# Antibody substitutions at the surface of ribosomal protein uL14A

The surface that this antibody Fv covered on large ribosomal subunit protein uL14A was a largely hydrophobic patch of β-strands and adjoining loops. One flanking loop offered exposed backbone for hydrogen bonding, another presented a proline and a lysine, and a helical leucine lay beside a tryptophan at the edge. All structures and effects described here were predicted by computation, and none was tested experimentally.

Target sequence: MSRGRGAASGTKYRMTLGLPVQAIMNCADNSGAKNLYIVSVFGTGARLNRLPAASCGDMVLATVKKGKPDLRKKIMPAIVVRQRKAWRRKDGVYLYFEDNAGVIVNPKGEMKGSAITGPVAKECADLWPRIASNAGTVV

Starting antibody: VH: QVQLVQSGAEVKKPGASVKVSCKAFGYTFTNSYIHWVRQAPGQGLEWVGWISAPIAYTNYAQKFQGRVTMTRDTSISTAYMELSRLRSDDTAVYYCARLLQGGRRLDIWGQGTMVTVSS VL: DIQMTQSPSSVSASVGDRVTIACRASESVNTRLNWYQQRPGKAPQLLIYAASSLYSGVPSRFSGSGSGTDFTLTINSLQPEDFATYYCQQSHVMVPTFGGGTKLEIK

Computed backbone of the complex, before any changes:
């Protein structure tokens, strides 16, 4: 087991949770939203049920605090694409981004925008092909 | 111990409404979503919708839009599903199931509530 | 919606047999695939999550594999209590969908 297998194939490795509920992150898509305020966390993988916080690749429910007026009055799902809080990858490398950022999606995981500004964490891109296809750079 | 306990069986006539309750025990209710899944006799599982316990945000299957309302009362750790304008093909066992905010799985299910719609 | 297709719809097997149940998604769900067991007259119970992780208390004779669109549930040494219907369910997006189920009958 340990010698020939690491974590389960295709499972997102546990990341340091950099984005608690009530955090604000940049909106990295071209939907017209400038930021996203996290109100709830959804589907963070097979982790403990204590902390309502997210990391790259997690889906959240968020509201837009700055952006187009038609976006500011509703709760929308979003996926975290960058986080400032460093995390460790399986090869021992620690990574972090200069900001926290997410992209707006519908409940089916389809992006509202068509393009992503800035890099996308590989952990997010691996989980979300539609985000990967709209990303210019995957780190 | 963690469990979800649902209200008892209901018999309704077509056109009526039914409200099924789902009370949570043994965990922080507001750290979860409650899904509702139904199963007609001899049939598979059909997702009806979910409610986010902390903020009461809902998402319903398109088939049930306009007929289903999901609510919750955090003071008694209880979620509700109300289905209106009942038809005979709404006859099913209705389950509630927990999805913790840190998970992607329906790890705890209620015992089910049989709703029978007959004329 | 992401459609989940299970095959076969039913299978008959003997105690001690190895049984494999397939589940296919209409688009990639990565490894975000759960398996549930439903015994007659009972609520579904979680068996496997994240395609291959056994839920607490599930016997090691159950295993899951796959990623992307193709997944399998395997029962290596079938026991009488495994008589049940098995459902796959994608957990990739907020709108979950279930497979049609596979009824396992013990001869």
């Amino acid at each position: 087991m340990s010698r020939g297998r690491g974590a389960a194939s295709g499972t997102k490795y546990r990341m340091t949770l950099g984005l608690p509920v009530q955090a604000i992150m940049n909106c990295a898509d071209n939907s017209g939203a400038k930021n996203l305020y996290i109100v709830s966390v959804f589907g963070t993988g097979a982790r403990l049920n204590r902390l309502p916080a997210a990391s790259c690749g997690d889906m959240v429910l968020a509201t837009v605090k700055k952006g187009k007026p038609d976006l500011r009055k509703k709760i929308m799902p979003a996926i975290v694409v960058r986080q400032r809080k460093a995390w460790r990858r399986k090869d021992g490398v620690y990574l972090y981004f200069e900001d926290n950022a997410g992209v707006i999606v519908n409940p089916k995981g389809e992006m509202k925008g068509s393009a992503i500004t800035g890099p996308v964490a590989k952990e997010c891109a691996d989980l979300w092909p539609r985000i990967a296809s709209n990303a210019g750079t995957v780190v | 111990q963690v469990q979800l306990v649902q209200s008892g069986a209901e018999v309704k006539k077509p056109g009526a409404s039914v409200k099924v309750s789902c009370k949570a025990f043994g965990y922080t209710f507001t750290n979860s979503y409650i899904h509702w899944v139904r199963q007609a006799p001899g049939q598979g599982l059909e997702w009806v919708g979910w409610i986010s316990a902390p903020i009461a945000y809902t998402n319903y299957a398109q088939k049930f839009q306009g007929r289903v309302t999901m609510t919750r009362d955090t003071s008694i750790s209880t979620a509700y599903m109300e289905l209106s304008r009942l038809r005979s093909d709404d006859t099913a066992v209705y389950y509630c199931a927990r999805l913790l905010q840190g998970g992607r799985r329906l790890d705890i299910w209620g015992q089910g509530t049989m709703v029978t719609v007959s004329s | 919606d992401i459609q989940m297709t299970q095959s076969p719809s039913s299978v008959s097997a003997s105690v001690g047999d190895r049984v494999t149940i397939a589940c296919r998604a209409s688009e990639s769900v990565n490894t975000r695939l759960n398996w549930y067991q439903q015994r007659p007259g009972k609520a579904p119970q979680l068996l496997i999550y994240a395609a291959s992780s056994l839920y607490s208390g599930v016997p090691s004779r159950f295993s899951g594999s796959g990623s992307g669109t193709d997944f399998t549930l395997t029962i290596n040494s079938l026991q009488p209590e495994d008589f049940a219907t098995y459902y796959c369910q994608q957990s990739h997006v907020m709108v979950p969908t279930f497979g049609g189920g596979t009824k396992l009958e013990i001869k």

Residues are numbered sequentially along each chain, not by an antibody convention. In the starting model, heavy Tyr33 hydrogen-bonded to target Ser40 and rested against target Phe42 and Leu61. Light Met94 lay among target Phe42, Met59, Leu61, Pro77 and Pro107, while heavy CDR3 followed the target loop beginning at Phe42. Each mutant was compared with the parent, meaning the best design at that point.

## Heavy CDR2 and light CDR2

For phenylalanine in place of heavy Tyr57, the predicted effect on binding was neutral. Either ring at this CDR2 position lay against target Leu61 and Ile75, suggesting that the hydroxyl contributed little. Heavy Gln101 lost its packing against target Val41 without evident cost, and the parent was retained.

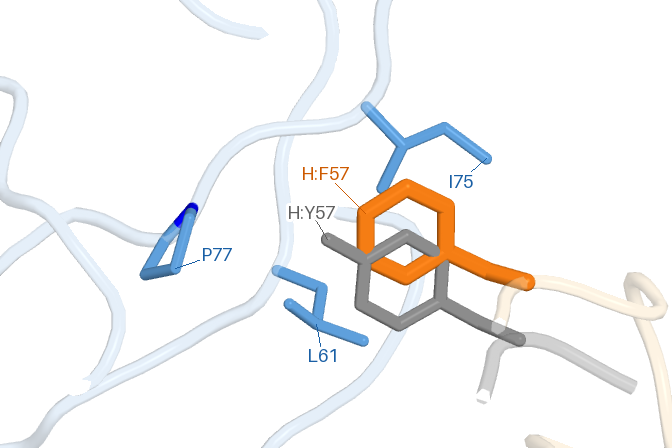
Phenylalanine (orange) in place of heavy Tyr57 (gray), with target Leu61, Ile75 and Pro77 (blue). These views use one predicted model apiece and draw its polar contacts as dashes; only those that persist from model to model count as bonds in the text.

The result for isoleucine in place of light Ala50 was, in short, no expected change in binding. Alanine at this CDR2 position had no stable contact, whereas isoleucine reached target Gly45. Elsewhere, heavy Leu100 gained contact with target Leu48 and heavy Gln101 stopped packing against target Val41. The substitution was not kept.

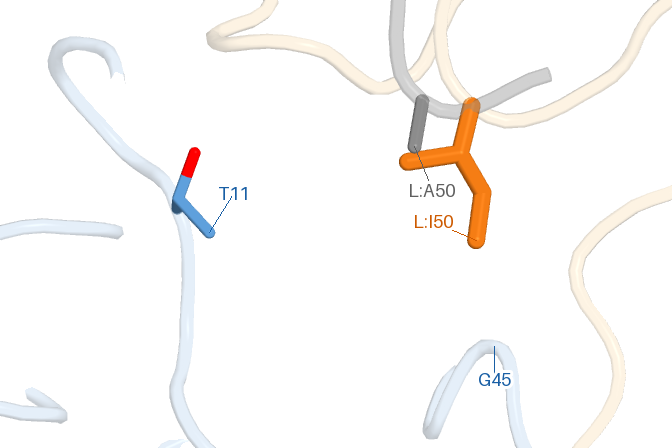
Isoleucine in place of light Ala50, with target Thr11 and Gly45.

Next came tyrosine in place of light Ala50, which tended to leave modelled binding alone. Even this large ring found no lasting partner on the target. Position 50 therefore appeared tolerant of size, and alanine stayed.

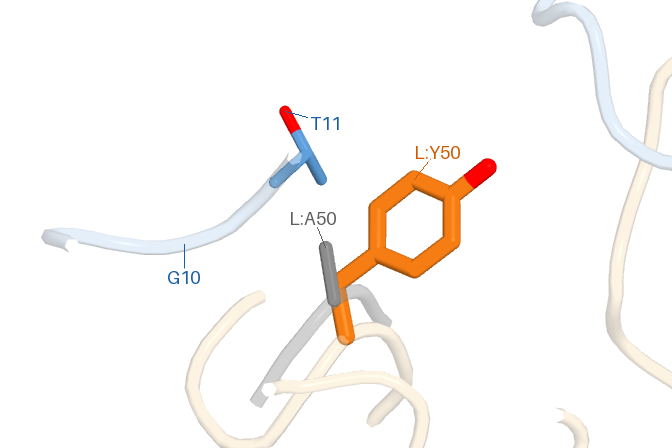
Tyrosine in place of light Ala50, with target Gly10 and Thr11.

## Light CDR3 and CDR1

With threonine in place of light Val93, predicted engagement with the target strengthened. Both CDR3 residues lay against target Lys108, and heavy Leu100 gained contact with target Leu48. Threonine keeps the branched shape of valine but exchanges a methyl for a hydroxyl, which may better suit a position beside a charged lysine. This mutant became the parent.

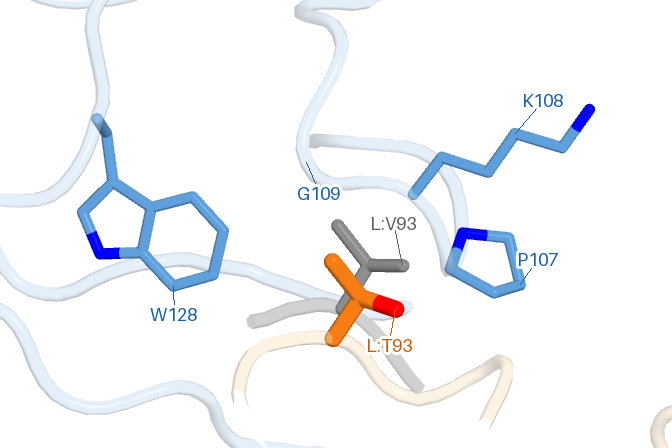
Threonine in place of light Val93, with target Pro107, Lys108, Gly109 and Trp128.

For isoleucine in place of light Val95, the computed verdict on binding was neutral. Isoleucine preserved the contact with target Pro107 and extended to target Lys108. The extra reach brought no evident benefit, so valine was retained.

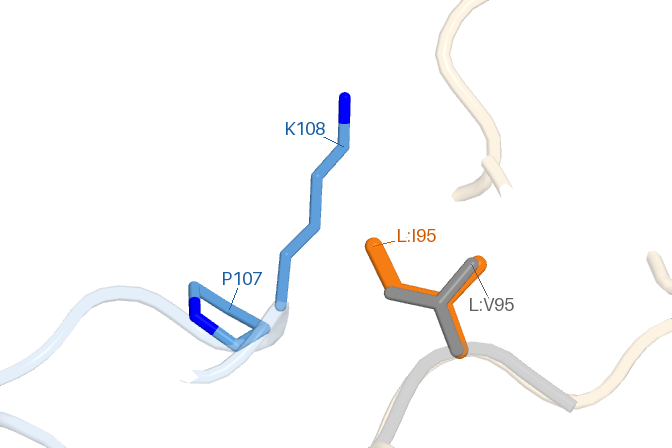
Isoleucine in place of light Val95, with target Pro107 and Lys108.

In brief, alanine in place of light Arg32 gave no predicted change in binding. The CDR1 arginine had leaned on target Leu127, and alanine made no consistent contact. That interaction was apparently dispensable, although the parent kept its arginine.

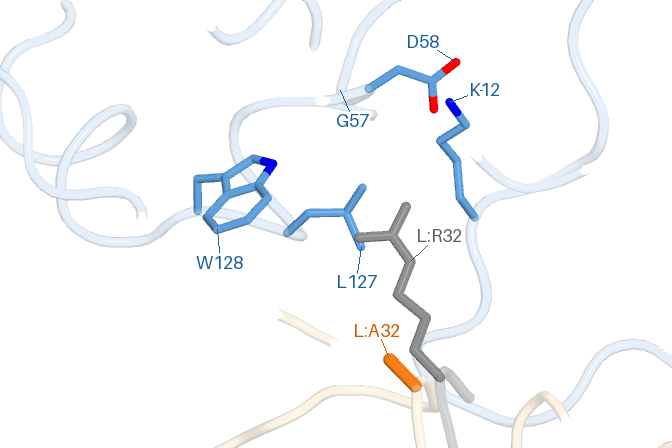
Alanine in place of light Arg32, with target Lys12, Asp58, Leu127 and Trp128.

The next mutant carried leucine in place of light Asn30, which greatly worsened modelled binding. Leucine still met target Leu127 and also touched target Gly10. However, light Arg32 lost contact with target Leu127, light His92 lost its hydrogen bond to that residue's backbone, and heavy Leu100 parted from target Leu48. The bulkier, nonpolar side chain may have disturbed its neighbours, and it was not adopted.

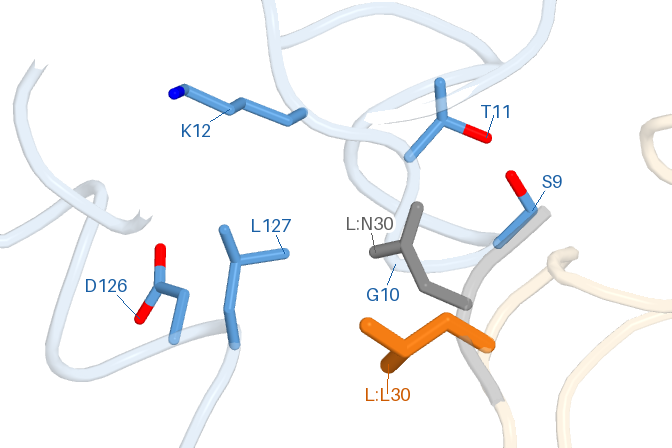
Leucine in place of light Asn30, with target Gly10, Lys12, Asp126 and Leu127.

With tyrosine in place of light Arg32, engagement was predicted to remain steady. The ring took over the contact with target Leu127. Together with the alanine result, this suggested that the position required neither a positive charge nor a large side chain. The parent was unchanged.

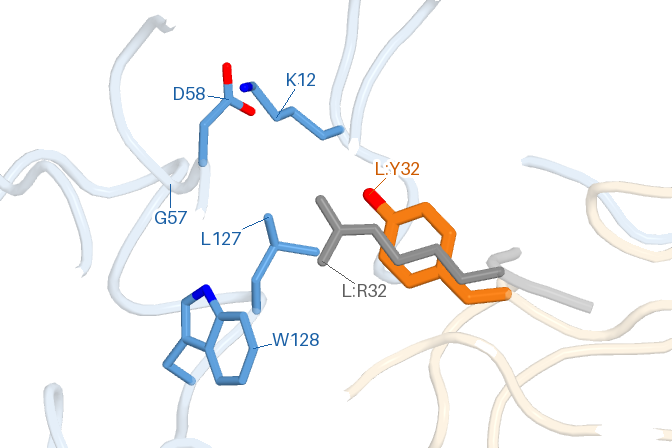
Tyrosine in place of light Arg32, with target Lys12, Asp58, Leu127 and Trp128.

## Aromatic residues of heavy CDR2 and CDR1

For valine in place of heavy Trp50, the binding prediction was neutral. The CDR2 tryptophan had touched target Leu61, whereas the much smaller valine held no stable contact. This parent seemed able to absorb the loss, but the substitution was not carried forward.

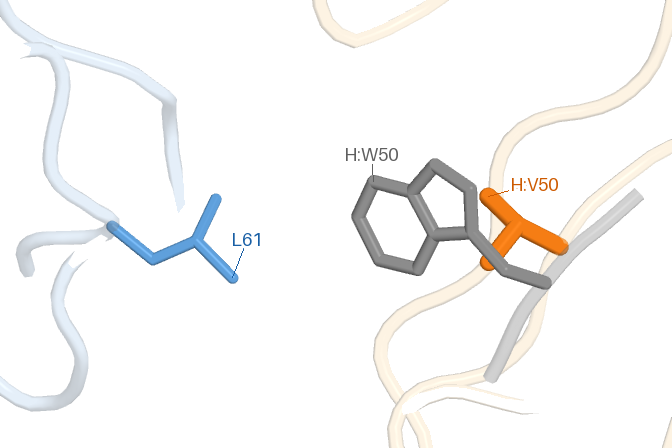
Valine in place of heavy Trp50, with target Leu61.

Methionine in place of heavy Tyr27 amounted to no expected change in binding. The CDR1 tyrosine had only grazed target Leu48, and methionine formed no persistent contact, so there was probably little to lose. Tyrosine remained.

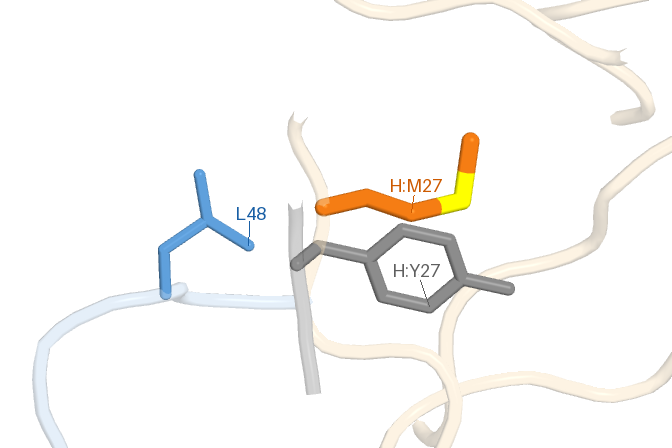
Methionine in place of heavy Tyr27, with target Leu48.

## Heavy CDR3 and the surrounding loops

Another mutant combined valine in place of heavy Tyr57, tyrosine in place of heavy Leu100 and methionine in place of heavy Gly102, which together made predicted binding far worse. In the parent, heavy Tyr57 had covered target Leu61 and Ile75, and heavy Leu100 had met target Leu48. Heavy Gly102 had formed main-chain hydrogen bonds with the backbone of target Val41, Gly43, Thr44 and Ala46.

The mutant could not be placed reliably on the target, so its contacts were unknown, and it was set aside. A side chain at heavy position 102 may have obstructed the close approach of the two backbones, but the substitutions were not separated.

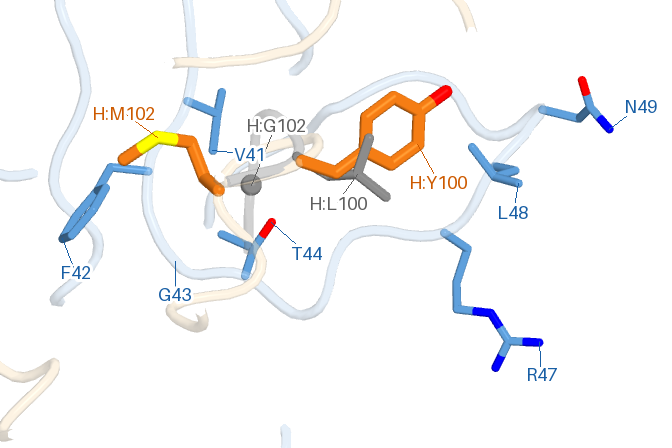
Methionine in place of heavy Gly102 and tyrosine in place of heavy Leu100, laid onto the parent's pose, with target Val41 to Thr44 and Arg47 to Asn49.

For lysine in place of heavy Gly103, serine in place of light Asn30 and methionine in place of light Ser91, the net prediction was unchanged binding. The glycine had only brushed target Gly43 and Ala46, whereas lysine hydrogen-bonded to the backbone of the latter. Light position 30 exchanged its contact with target Leu127 for a hydrogen bond to the backbone of target Gly10. Neither residue at light position 91 engaged the target steadily, and heavy Leu100 lost target Leu48. Gains and losses may have cancelled, and the parent was retained.

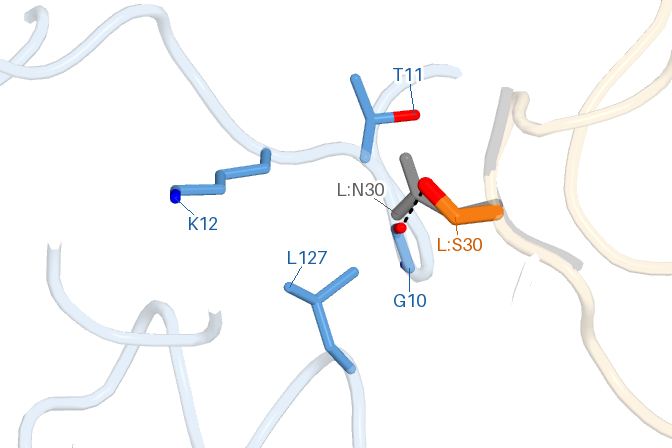
Serine in place of light Asn30, with target Gly10, Thr11, Lys12 and Leu127.

With lysine in place of heavy Leu99, asparagine in place of heavy Gln101 and isoleucine in place of light Ser91, modelled engagement strengthened. Neither heavy Leu99 nor light Ser91 had held a stable contact in the parent. Both replacements lay against target Phe42, and the lysine also hydrogen-bonded to its backbone, a dual role suited to a long aliphatic chain ending in an amine.

The shorter heavy Asn101 kept target Pro52 but gave up the glutamine's contacts with target Ser40 and Val41, including a hydrogen bond to the valine's backbone. Heavy Ile55 gained contact with target Leu61. Fuller enclosure of target Phe42 plausibly outweighed the losses, although no single substitution could be credited. All three were carried forward in the new parent.

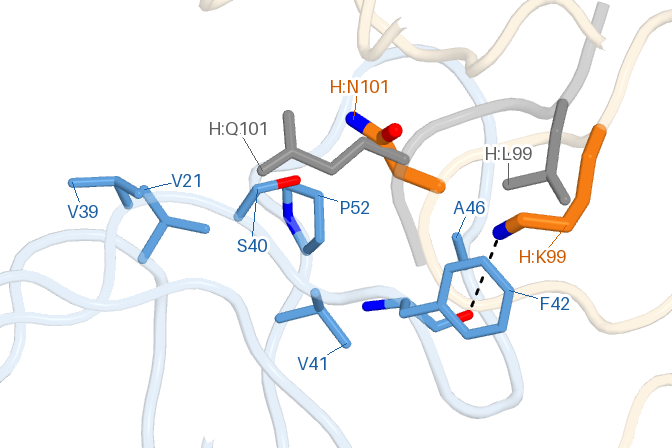
Asparagine in place of heavy Gln101 and lysine in place of heavy Leu99, with target Ser40, Val41, Phe42 and Pro52.

## Antibody loops around the central patch

For asparagine in place of heavy Pro54, the computed verdict on binding was favorable. Neither CDR2 residue made a lasting contact with the target, so the contacts did not explain the gain. Removing proline's backbone constraint may have let the loop settle differently. This mutant became the parent.

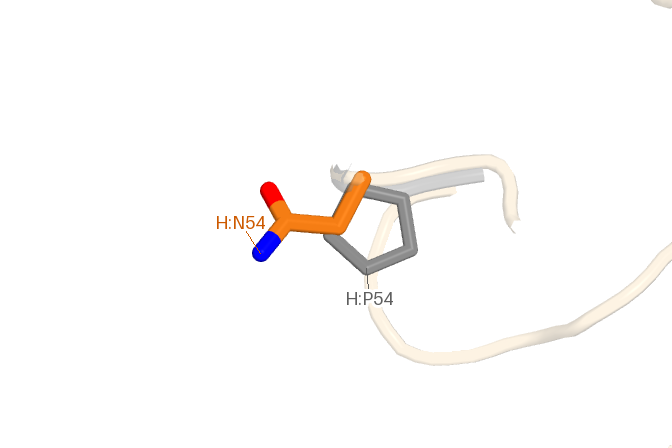
Asparagine in place of heavy Pro54, with no target residue near enough to be drawn.

In summary, glutamine in place of heavy Tyr33, serine in place of heavy Gly102 and glutamate in place of light Thr93 together gave far worse expected binding. Heavy Tyr33 had hydrogen-bonded to target Ser40 and contacted target Phe42 and Leu61. Heavy Gly102 had paired with the backbone of target Val41 and Thr44, and light Thr93 had rested on target Lys108. No dependable binding geometry emerged, so there was no evidence that glutamate paired with that lysine. Loss of the ring or of the glycine could have been responsible, among other causes, and the parent stood.

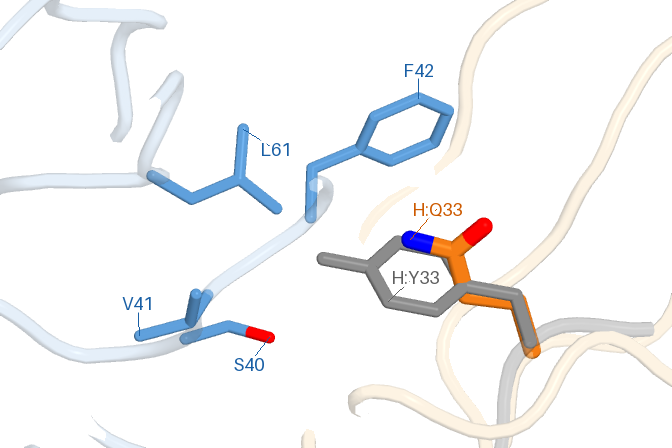
Glutamine in place of heavy Tyr33, laid onto the parent's pose, with target Ser40, Val41, Phe42 and Leu61.

Next came phenylalanine in place of heavy Gly102, which on its own sharply worsened predicted binding. The backbone hydrogen bond with target Thr44 survived, but that with target Val41 was lost. Glycine probably allowed a close fit or backbone conformation that phenylalanine could not match. This reading also fitted the combined mutants bearing methionine or serine here, and glycine was retained.

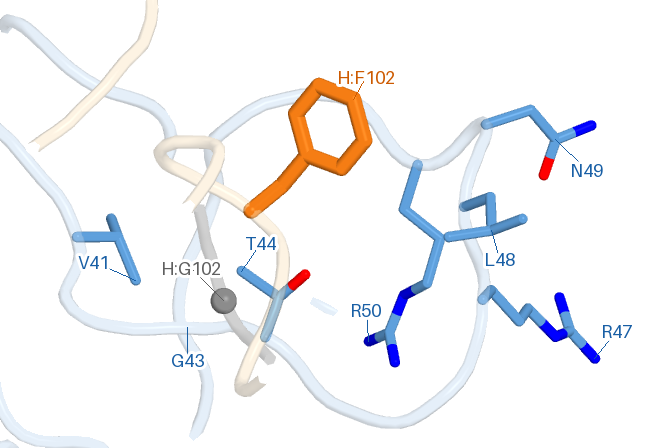
Phenylalanine in place of heavy Gly102, with target Val41, Gly43, Thr44 and Leu48.

With valine in place of heavy Trp50, now made in the current parent, predicted engagement fell steeply. Here the tryptophan had lain against target Phe42, and the mutant had no reliable placement on the target. The same substitution had been neutral when the ring contacted target Leu61, so the intervening substitutions may have made tryptophan a necessary part of the packing around target Phe42. Tryptophan was kept.

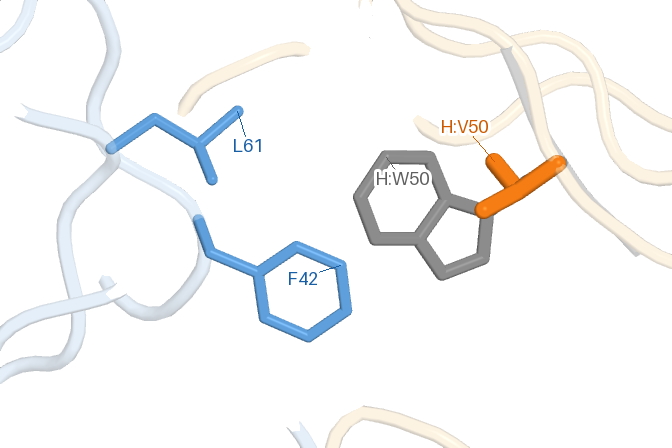
Valine in place of heavy Trp50, laid onto the parent's pose, with target Phe42 and Leu61.

## The whole interface

The best design carried heavy Asn54, Lys99 and Asn101 together with light Ile91 and Thr93. It was predicted to bind far better than the starting antibody, and its interface was modelled with confidence.

Final antibody: VH: QVQLVQSGAEVKKPGASVKVSCKAFGYTFTNSYIHWVRQAPGQGLEWVGWISANIAYTNYAQKFQGRVTMTRDTSISTAYMELSRLRSDDTAVYYCARKLNGGRRLDIWGQGTMVTVSS VL: DIQMTQSPSSVSASVGDRVTIACRASESVNTRLNWYQQRPGKAPQLLIYAASSLYSGVPSRFSGSGSGTDFTLTINSLQPEDFATYYCQQIHTMVPTFGGGTKLEIK

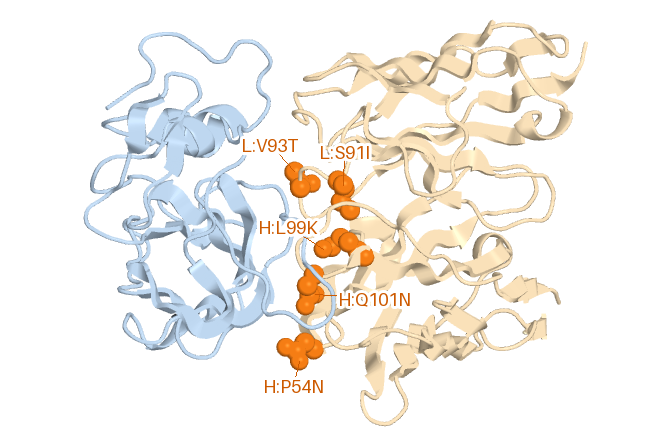
The final complex, with the target in pale blue, the antibody in pale orange and the side chains that differ from the start as orange spheres.

The predictions favored a binder that surrounded target Phe42 and Leu61 with aromatic and aliphatic side chains. Heavy Tyr33 and light Met94 touched both. Heavy Trp50, heavy Lys99 and light Ile91 gathered around target Phe42, while heavy Ile55 and an aromatic ring at heavy position 57 covered target Leu61 and Ile75. The preferred design also hydrogen-bonded to exposed target backbone through heavy Lys99 and Gly102 and light His92 and Met94. A small polar threonine was favored at light position 93, beside target Lys108, as was asparagine over proline at heavy position 54.

The models argued against replacing heavy Gly102, putting leucine at light position 30, or shrinking heavy Trp50 once it lay against target Phe42. Extra peripheral contacts from light positions 50 and 95 brought no predicted benefit. Overall, the predictions favored close packing around target Phe42, with a glycine in heavy CDR3 lying against the adjoining target backbone.